# Fitting a minibinder to a helix of an ADF-H domain

The surface this binder covers is mostly one exposed helix of an ADF-H domain-containing protein. Two isoleucines stand out from the helix, with a low patch of alanine and glycine between them and charged residues toward either end. The binder is a helical miniprotein of 65 residues.

Target sequence: MSNVNVCEIEDDVKEALKKFRFRKAETSAALILKVDKQAQKICIDELVEDTSLDDLQEVLPGHQPRYVVYTCRLAHPDGRVSFPMCFIYVTPRDCQTDLQIMYAGTKIAVQREANLPLAYEVRELDELTDEWLYSKLLK

Starting binder: SVEELRAMSPEEQEERFVEALVEFAMFEEKEAEDATRKLMQSPKGYELLIAFYQSYLEYLEMLNQ

Every structure and binding change here is computed, with nothing measured in a laboratory. Each mutant is built from and compared with the baseline, the best design so far. All changes are made in the binder.

## Along the target helix

The first mutant changes phenylalanine 27 to valine and methionine 62 to leucine. Set against the starting design, its predicted binding is superior. In a binder loop, Val27 keeps contact with target Thr97 and Gln100 but gives up Ile101. On the fourth helix, Leu62 lies against target Ile108 as methionine did, now joined by binder Glu58. Neither change can be credited alone, and both enter the baseline.

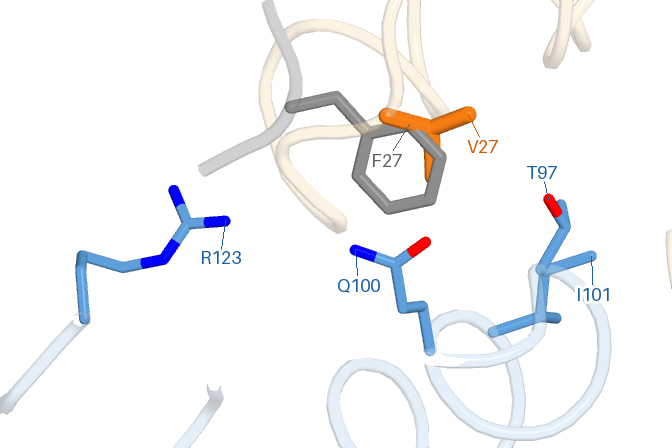
Phenylalanine 27 (gray) to valine (orange), with target Thr97, Gln100, Ile101 and Arg123 in blue. Throughout, dashed lines are the polar contacts of just the one model drawn; the text follows the consensus of the predictions, so the two can differ.

Changing glutamate 31 to leucine and glutamate 58 to glycine makes the binder far less sticky in the model. Position 31, on the third helix, only grazes target Thr97 either way. Glycine gives up Glu58's salt bridge to target Arg112 and most of its contact with Ile108, and may also loosen the helix. The baseline stays.

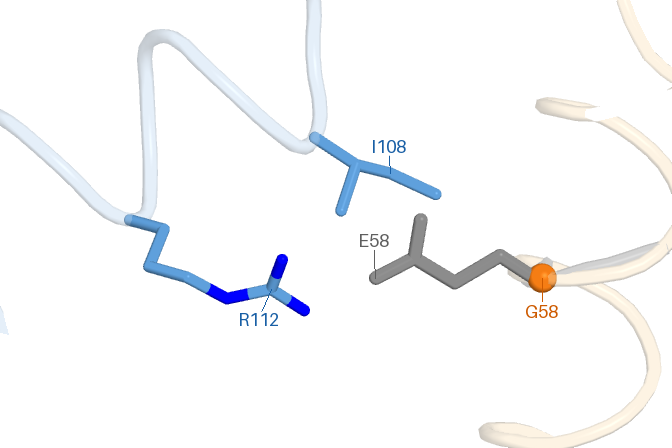
Glutamate 58 to glycine, with target Ile108 and Arg112.

If you change phenylalanine 24 to threonine and lysine 44 to tyrosine, predicted binding drops steeply. On the second helix, Phe24's contact with target Ala104 gives way to a backbone hydrogen bond with Lys107, while position 44 loses its faint touch on target Gln40. The binder shifts and Val27 loses its contacts, perhaps because the small, polar threonine cannot hold the ring's place.

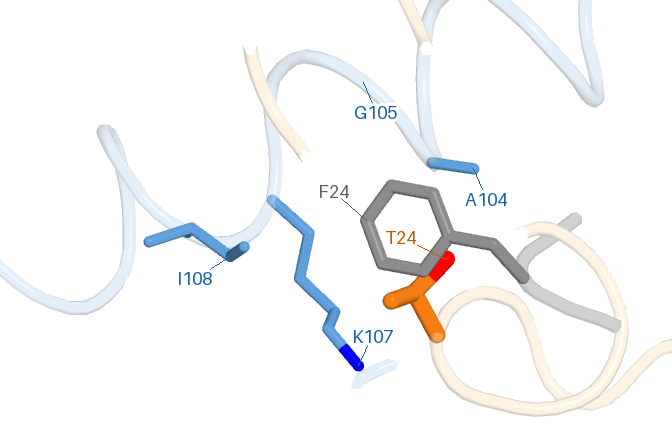
Phenylalanine 24 to threonine, with target Ala104, Gly105, Lys107 and Ile108.

With glutamate 31 changed to tyrosine and phenylalanine 52 to methionine, the binder is expected to bind much worse. Tyr31 finds no lasting partner. Phe52, on the fourth helix, spans target Ile101 and Gly105, whereas methionine reaches only Ile101. A flat ring probably covers the exposed backbone at a glycine better than a flexible chain does.

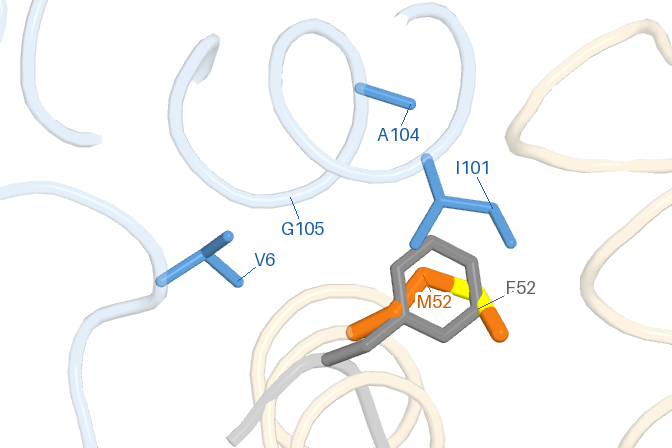
Phenylalanine 52 to methionine, with target Val6, Ile101, Ala104 and Gly105.

The calculations indicate that changing methionine 26 to leucine, phenylalanine 52 to isoleucine and glutamate 58 to glutamine strongly disfavors the complex. Leu26 adds loop contacts, including target Thr91 and Glu121, and Ile52 still meets Ile101 and Gly105. Gln58, however, leaves target Ile108 and reduces the Arg112 salt bridge to a hydrogen bond. Losing the charge or the ring may outweigh the loop's gains.

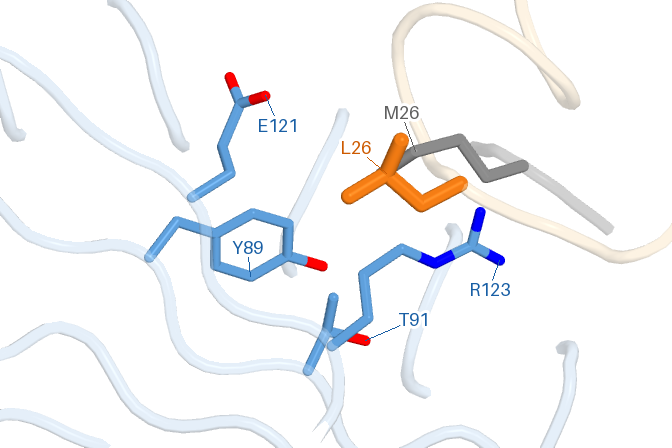
Methionine 26 to leucine, with target Tyr89, Thr91, Glu121 and Arg123.

The next mutant changes alanine 25 to histidine, glutamate 31 to glutamine and tyrosine 59 to tryptophan. Its predicted binding is far inferior to the baseline's. All three original residues touch the target lightly, Ala25 at target Gln100 and Ala104. The mutant cannot be placed reliably, so crowding by the larger rings is only a guess.

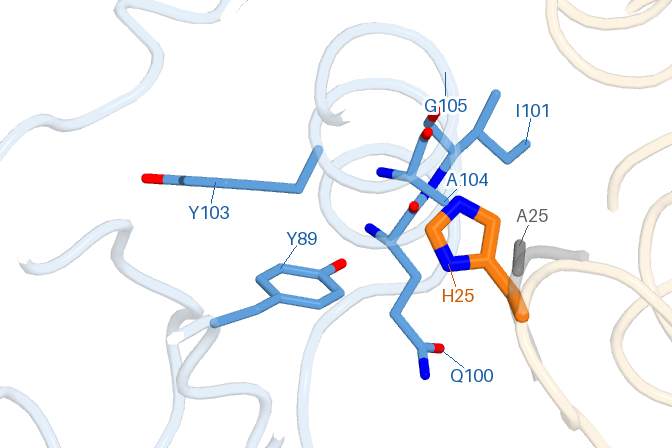
Alanine 25 to histidine, overlaid on the baseline's pose, with target Gln100, Ile101 and Ala104.

## The helix's middle and the target's N-terminus

Changing glutamate 31 to phenylalanine and alanine 51 to isoleucine leaves the modelled binder much less sticky. Phe31 loses the light touch on target Thr97, and Ile51 meets target Val6 just as alanine did. Binder Met26 and Val27 lose contacts, though the local picture does not explain why.

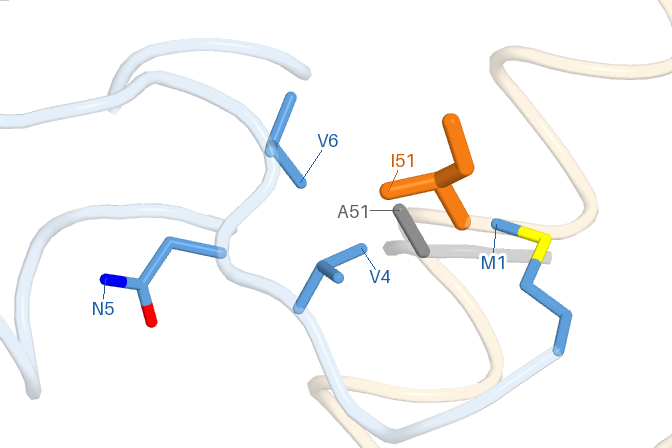
Alanine 51 to isoleucine, with target Val4, Asn5 and Val6.

Change serine 1 to glycine, glutamate 15 to arginine and phenylalanine 24 to leucine, and predicted binding goes up. The first two positions have no stable target contact before or after. Leu24 keeps the nonpolar contact with target Ala104, and binder Phe52 now also reaches target Val6 and Ala104. Leucine may let that ring settle closer, although its effect is not isolated. All three changes are carried forward.

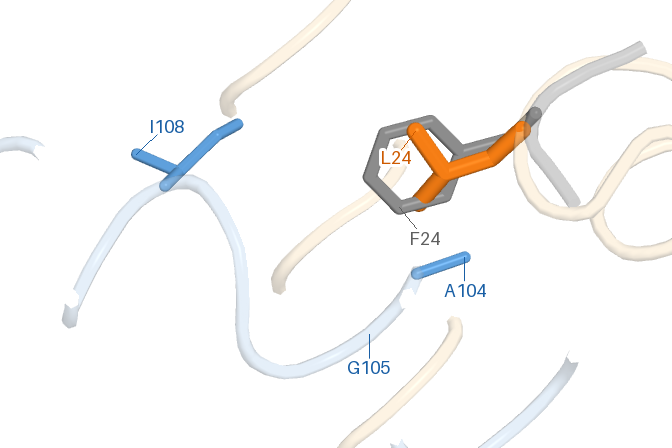
Phenylalanine 24 to leucine, with target Ala104, Gly105 and Ile108.

If alanine 25 goes to leucine and serine 55 to asparagine, the binder is predicted to bind far worse. In the baseline, Ala25 skims the target helix, while Ser55 rests on target Gly105 and hydrogen bonds to its backbone. No trustworthy arrangement emerges for the mutant, possibly because one or both sites lack room.

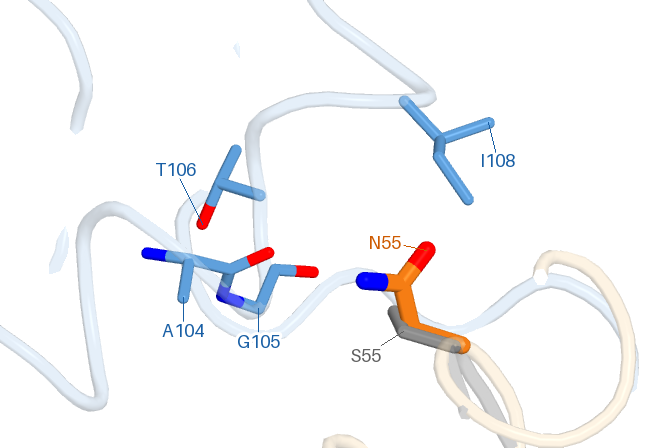
Serine 55 to asparagine, overlaid on the baseline's pose, with target Ala104, Gly105 and Ile108.

By calculation, changing leucine 48 to phenylalanine and serine 55 to alanine is roughly neutral for complex formation. Phe48 presses against target Val6, Ile101 and Met102, where leucine made only glancing contacts. Ala55 stays on target Gly105 without the hydrogen bond. A gain may offset a loss, or both may be small. Neither change is kept.

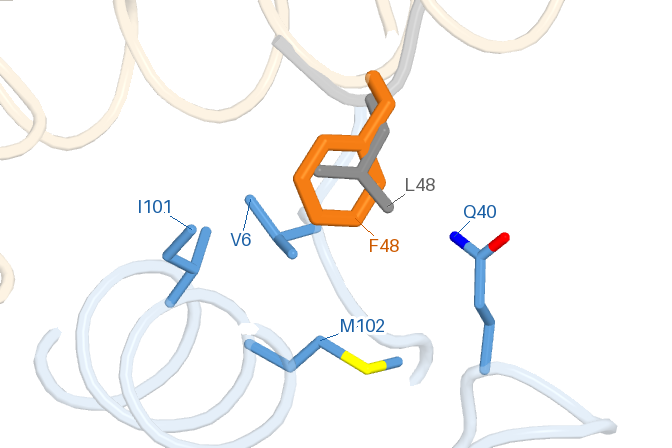
Leucine 48 to phenylalanine, with target Val6, Gln40, Ile101 and Met102.

## The start of the target helix and the rim

Compared with the baseline, the mutant changing leucine 21 to glutamate and glutamate 31 to aspartate has far inferior predicted binding. Position 21 still meets target Ile101, but now sets a charge against a hydrocarbon, a likely mismatch. Asp31 loses the faint contact with target Thr97, the binder shifts, and its Leu24, Met26 and Val27 lose contacts.

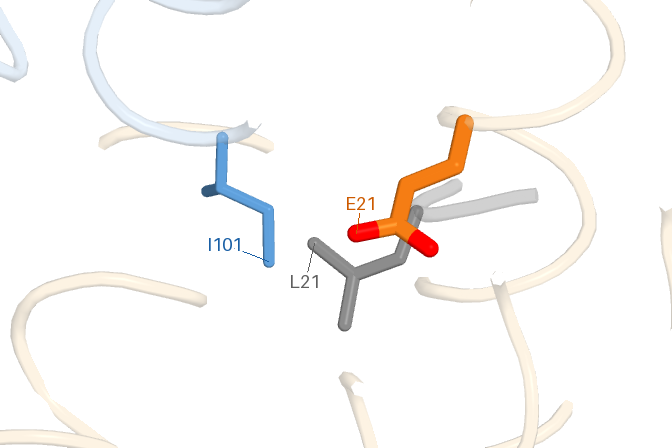
Leucine 21 to glutamate, with target Ile101.

Changing leucine 39 to tyrosine makes the binder stickier in the model. From the third helix, leucine only brushes target Ile101, while the longer tyrosine hydrogen bonds to target Asp98. Binder Lys38 gains a salt bridge to the same aspartate, and Ala25 settles against target Ile101. Giving the carboxylate polar partners plausibly explains the gain, and Tyr39 joins the baseline.

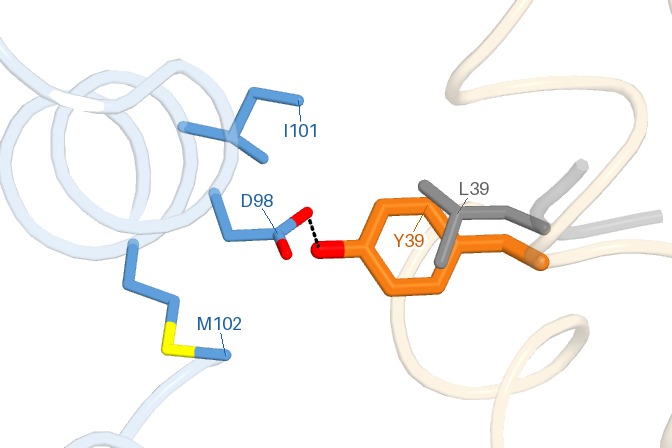
Leucine 39 to tyrosine, with target Asp98, Ile101 and Met102.

If you change leucine 21 to alanine, glutamate 29 to arginine and glutamine 54 to asparagine, predicted binding stays about level. Ala21 lets go of target Ile101, Asn54 lets go of target Asn3, and position 29 has no steady partner either way. Those two contacts appear dispensable, but the baseline is unchanged.

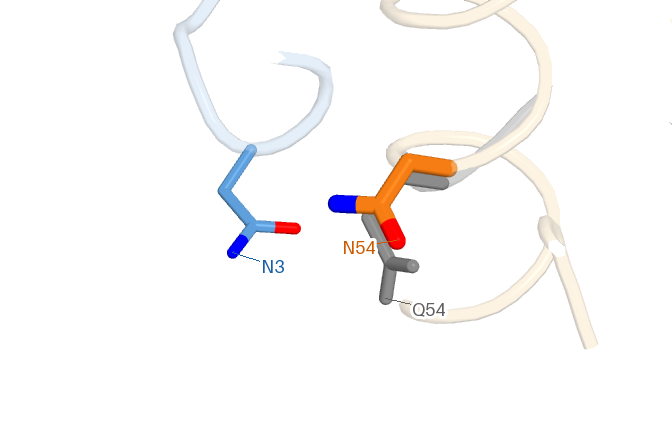
Glutamine 54 to asparagine, with target Asn3.

With glutamate 28 changed to proline and glutamate 31 to lysine, the binder is expected to bind about equally well. Loop position 28 makes no lasting contact in either form, and Lys31 grazes target Thr97 as glutamate did. This tolerance of a charge reversal suggests that earlier mutants involving position 31 suffered mainly from their other changes. The baseline stands.

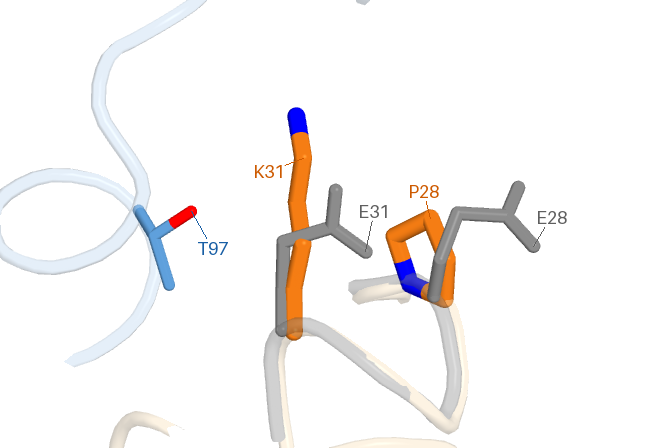
Glutamate 31 to lysine and glutamate 28 to proline, with target Thr97.

## Over target Ile101 and Gly105

The calculations show that changing leucine 21 to phenylalanine, alanine 25 to glycine and phenylalanine 52 to leucine heavily disfavors the complex. Phe21 spreads from target Ile101 onto Gln100 and Ala104, Gly25 leaves Ile101, and Leu52 loses target Val6 and Gly105. The binder moves, breaking both links to target Asp98. A ring at 21 apparently cannot make up for the rest.

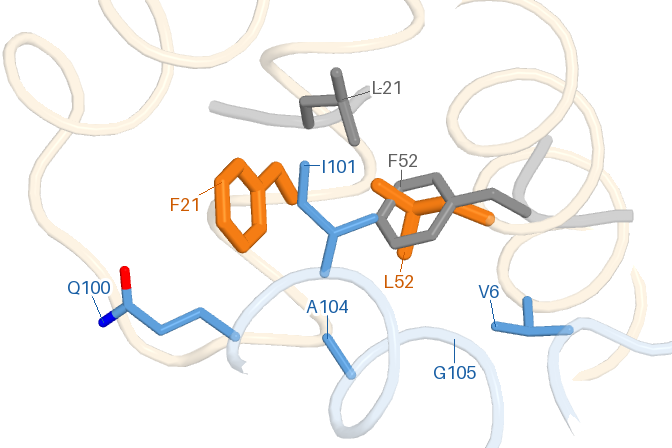
Phenylalanine 52 to leucine and leucine 21 to phenylalanine, with target Val6, Gln100, Ile101, Ala104 and Gly105.

Set against the baseline, the serine 55 to phenylalanine mutant is predicted to be a far inferior binder. Serine fits closely against the backbone of target Gly105, whereas the mutant has no dependable placement. Since alanine is tolerated here and the asparagine mutant also fares badly, size is the likely limit.

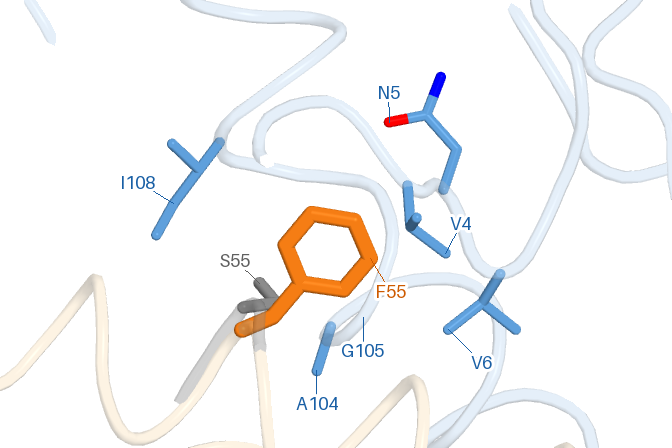
Serine 55 to phenylalanine, overlaid on the baseline's pose, with target Val6, Ala104, Gly105 and Ile108.

Changing alanine 25 to leucine by itself renders the modelled binder far less sticky. Leucine keeps target Ile101 and adds Gln100, but binder Leu24, Val27 and Phe52 lose target Ala104, Gln100 and Val6, respectively. The extra bulk seems to prop its neighbors off the surface.

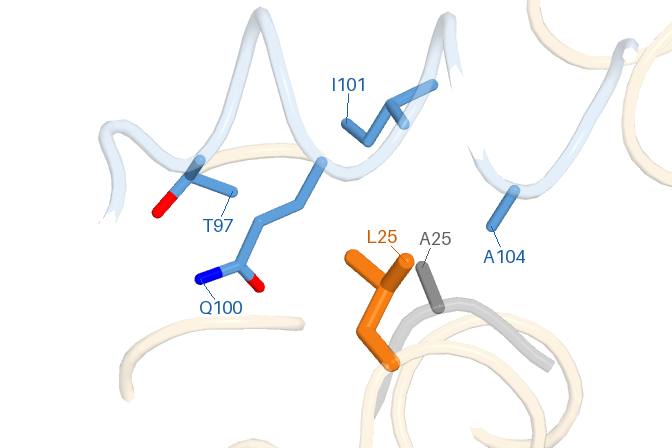
Alanine 25 to leucine, with target Thr97, Gln100, Ile101 and Ala104.

## The whole interface

The best design carries Gly1, Arg15, Leu24, Val27, Tyr39 and Leu62. Its interface is modelled with confidence, and its predicted binding is far better than the starting design's.

Final binder: GVEELRAMSPEEQERRFVEALVELAMVEEKEAEDATRKYMQSPKGYELLIAFYQSYLEYLELLNQ

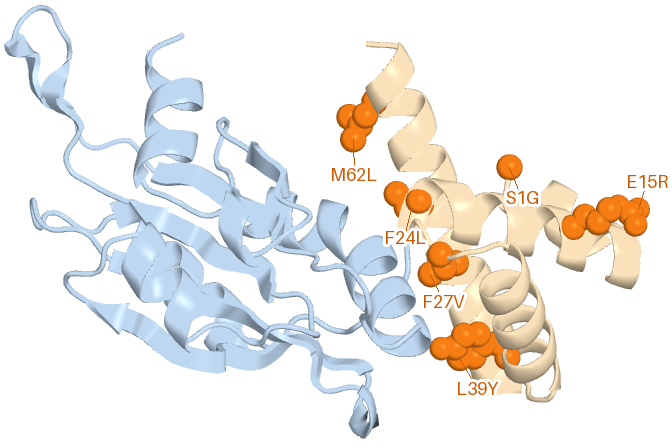
The final complex, with the target pale blue, the binder pale orange and side chains that differ from the start as orange spheres.

The predictions favor a closely fitted nonpolar center. Binder Phe52 covers target Val6, Ile101, Ala104 and Gly105, and every mutant lacking that ring does much worse, though always alongside other changes. Around it, the favored design sets Leu24 on target Ala104, Val27 on Gln100 and Leu62 on Ile108. Where the helices come close, small residues are preferred: alanine at binder position 25, and serine or perhaps alanine at 55.

At the charged ends of the target helix, the predictions favor complementary partners: binder Tyr39 and Lys38 for Asp98, and probably Glu58 for Arg112. They argue against bulk at binder positions 25 and 55 and, less directly, against a negative charge at 21 or a small polar residue at 24. A side chain that gains contacts of its own can still lower predicted binding when its neighbors lose theirs.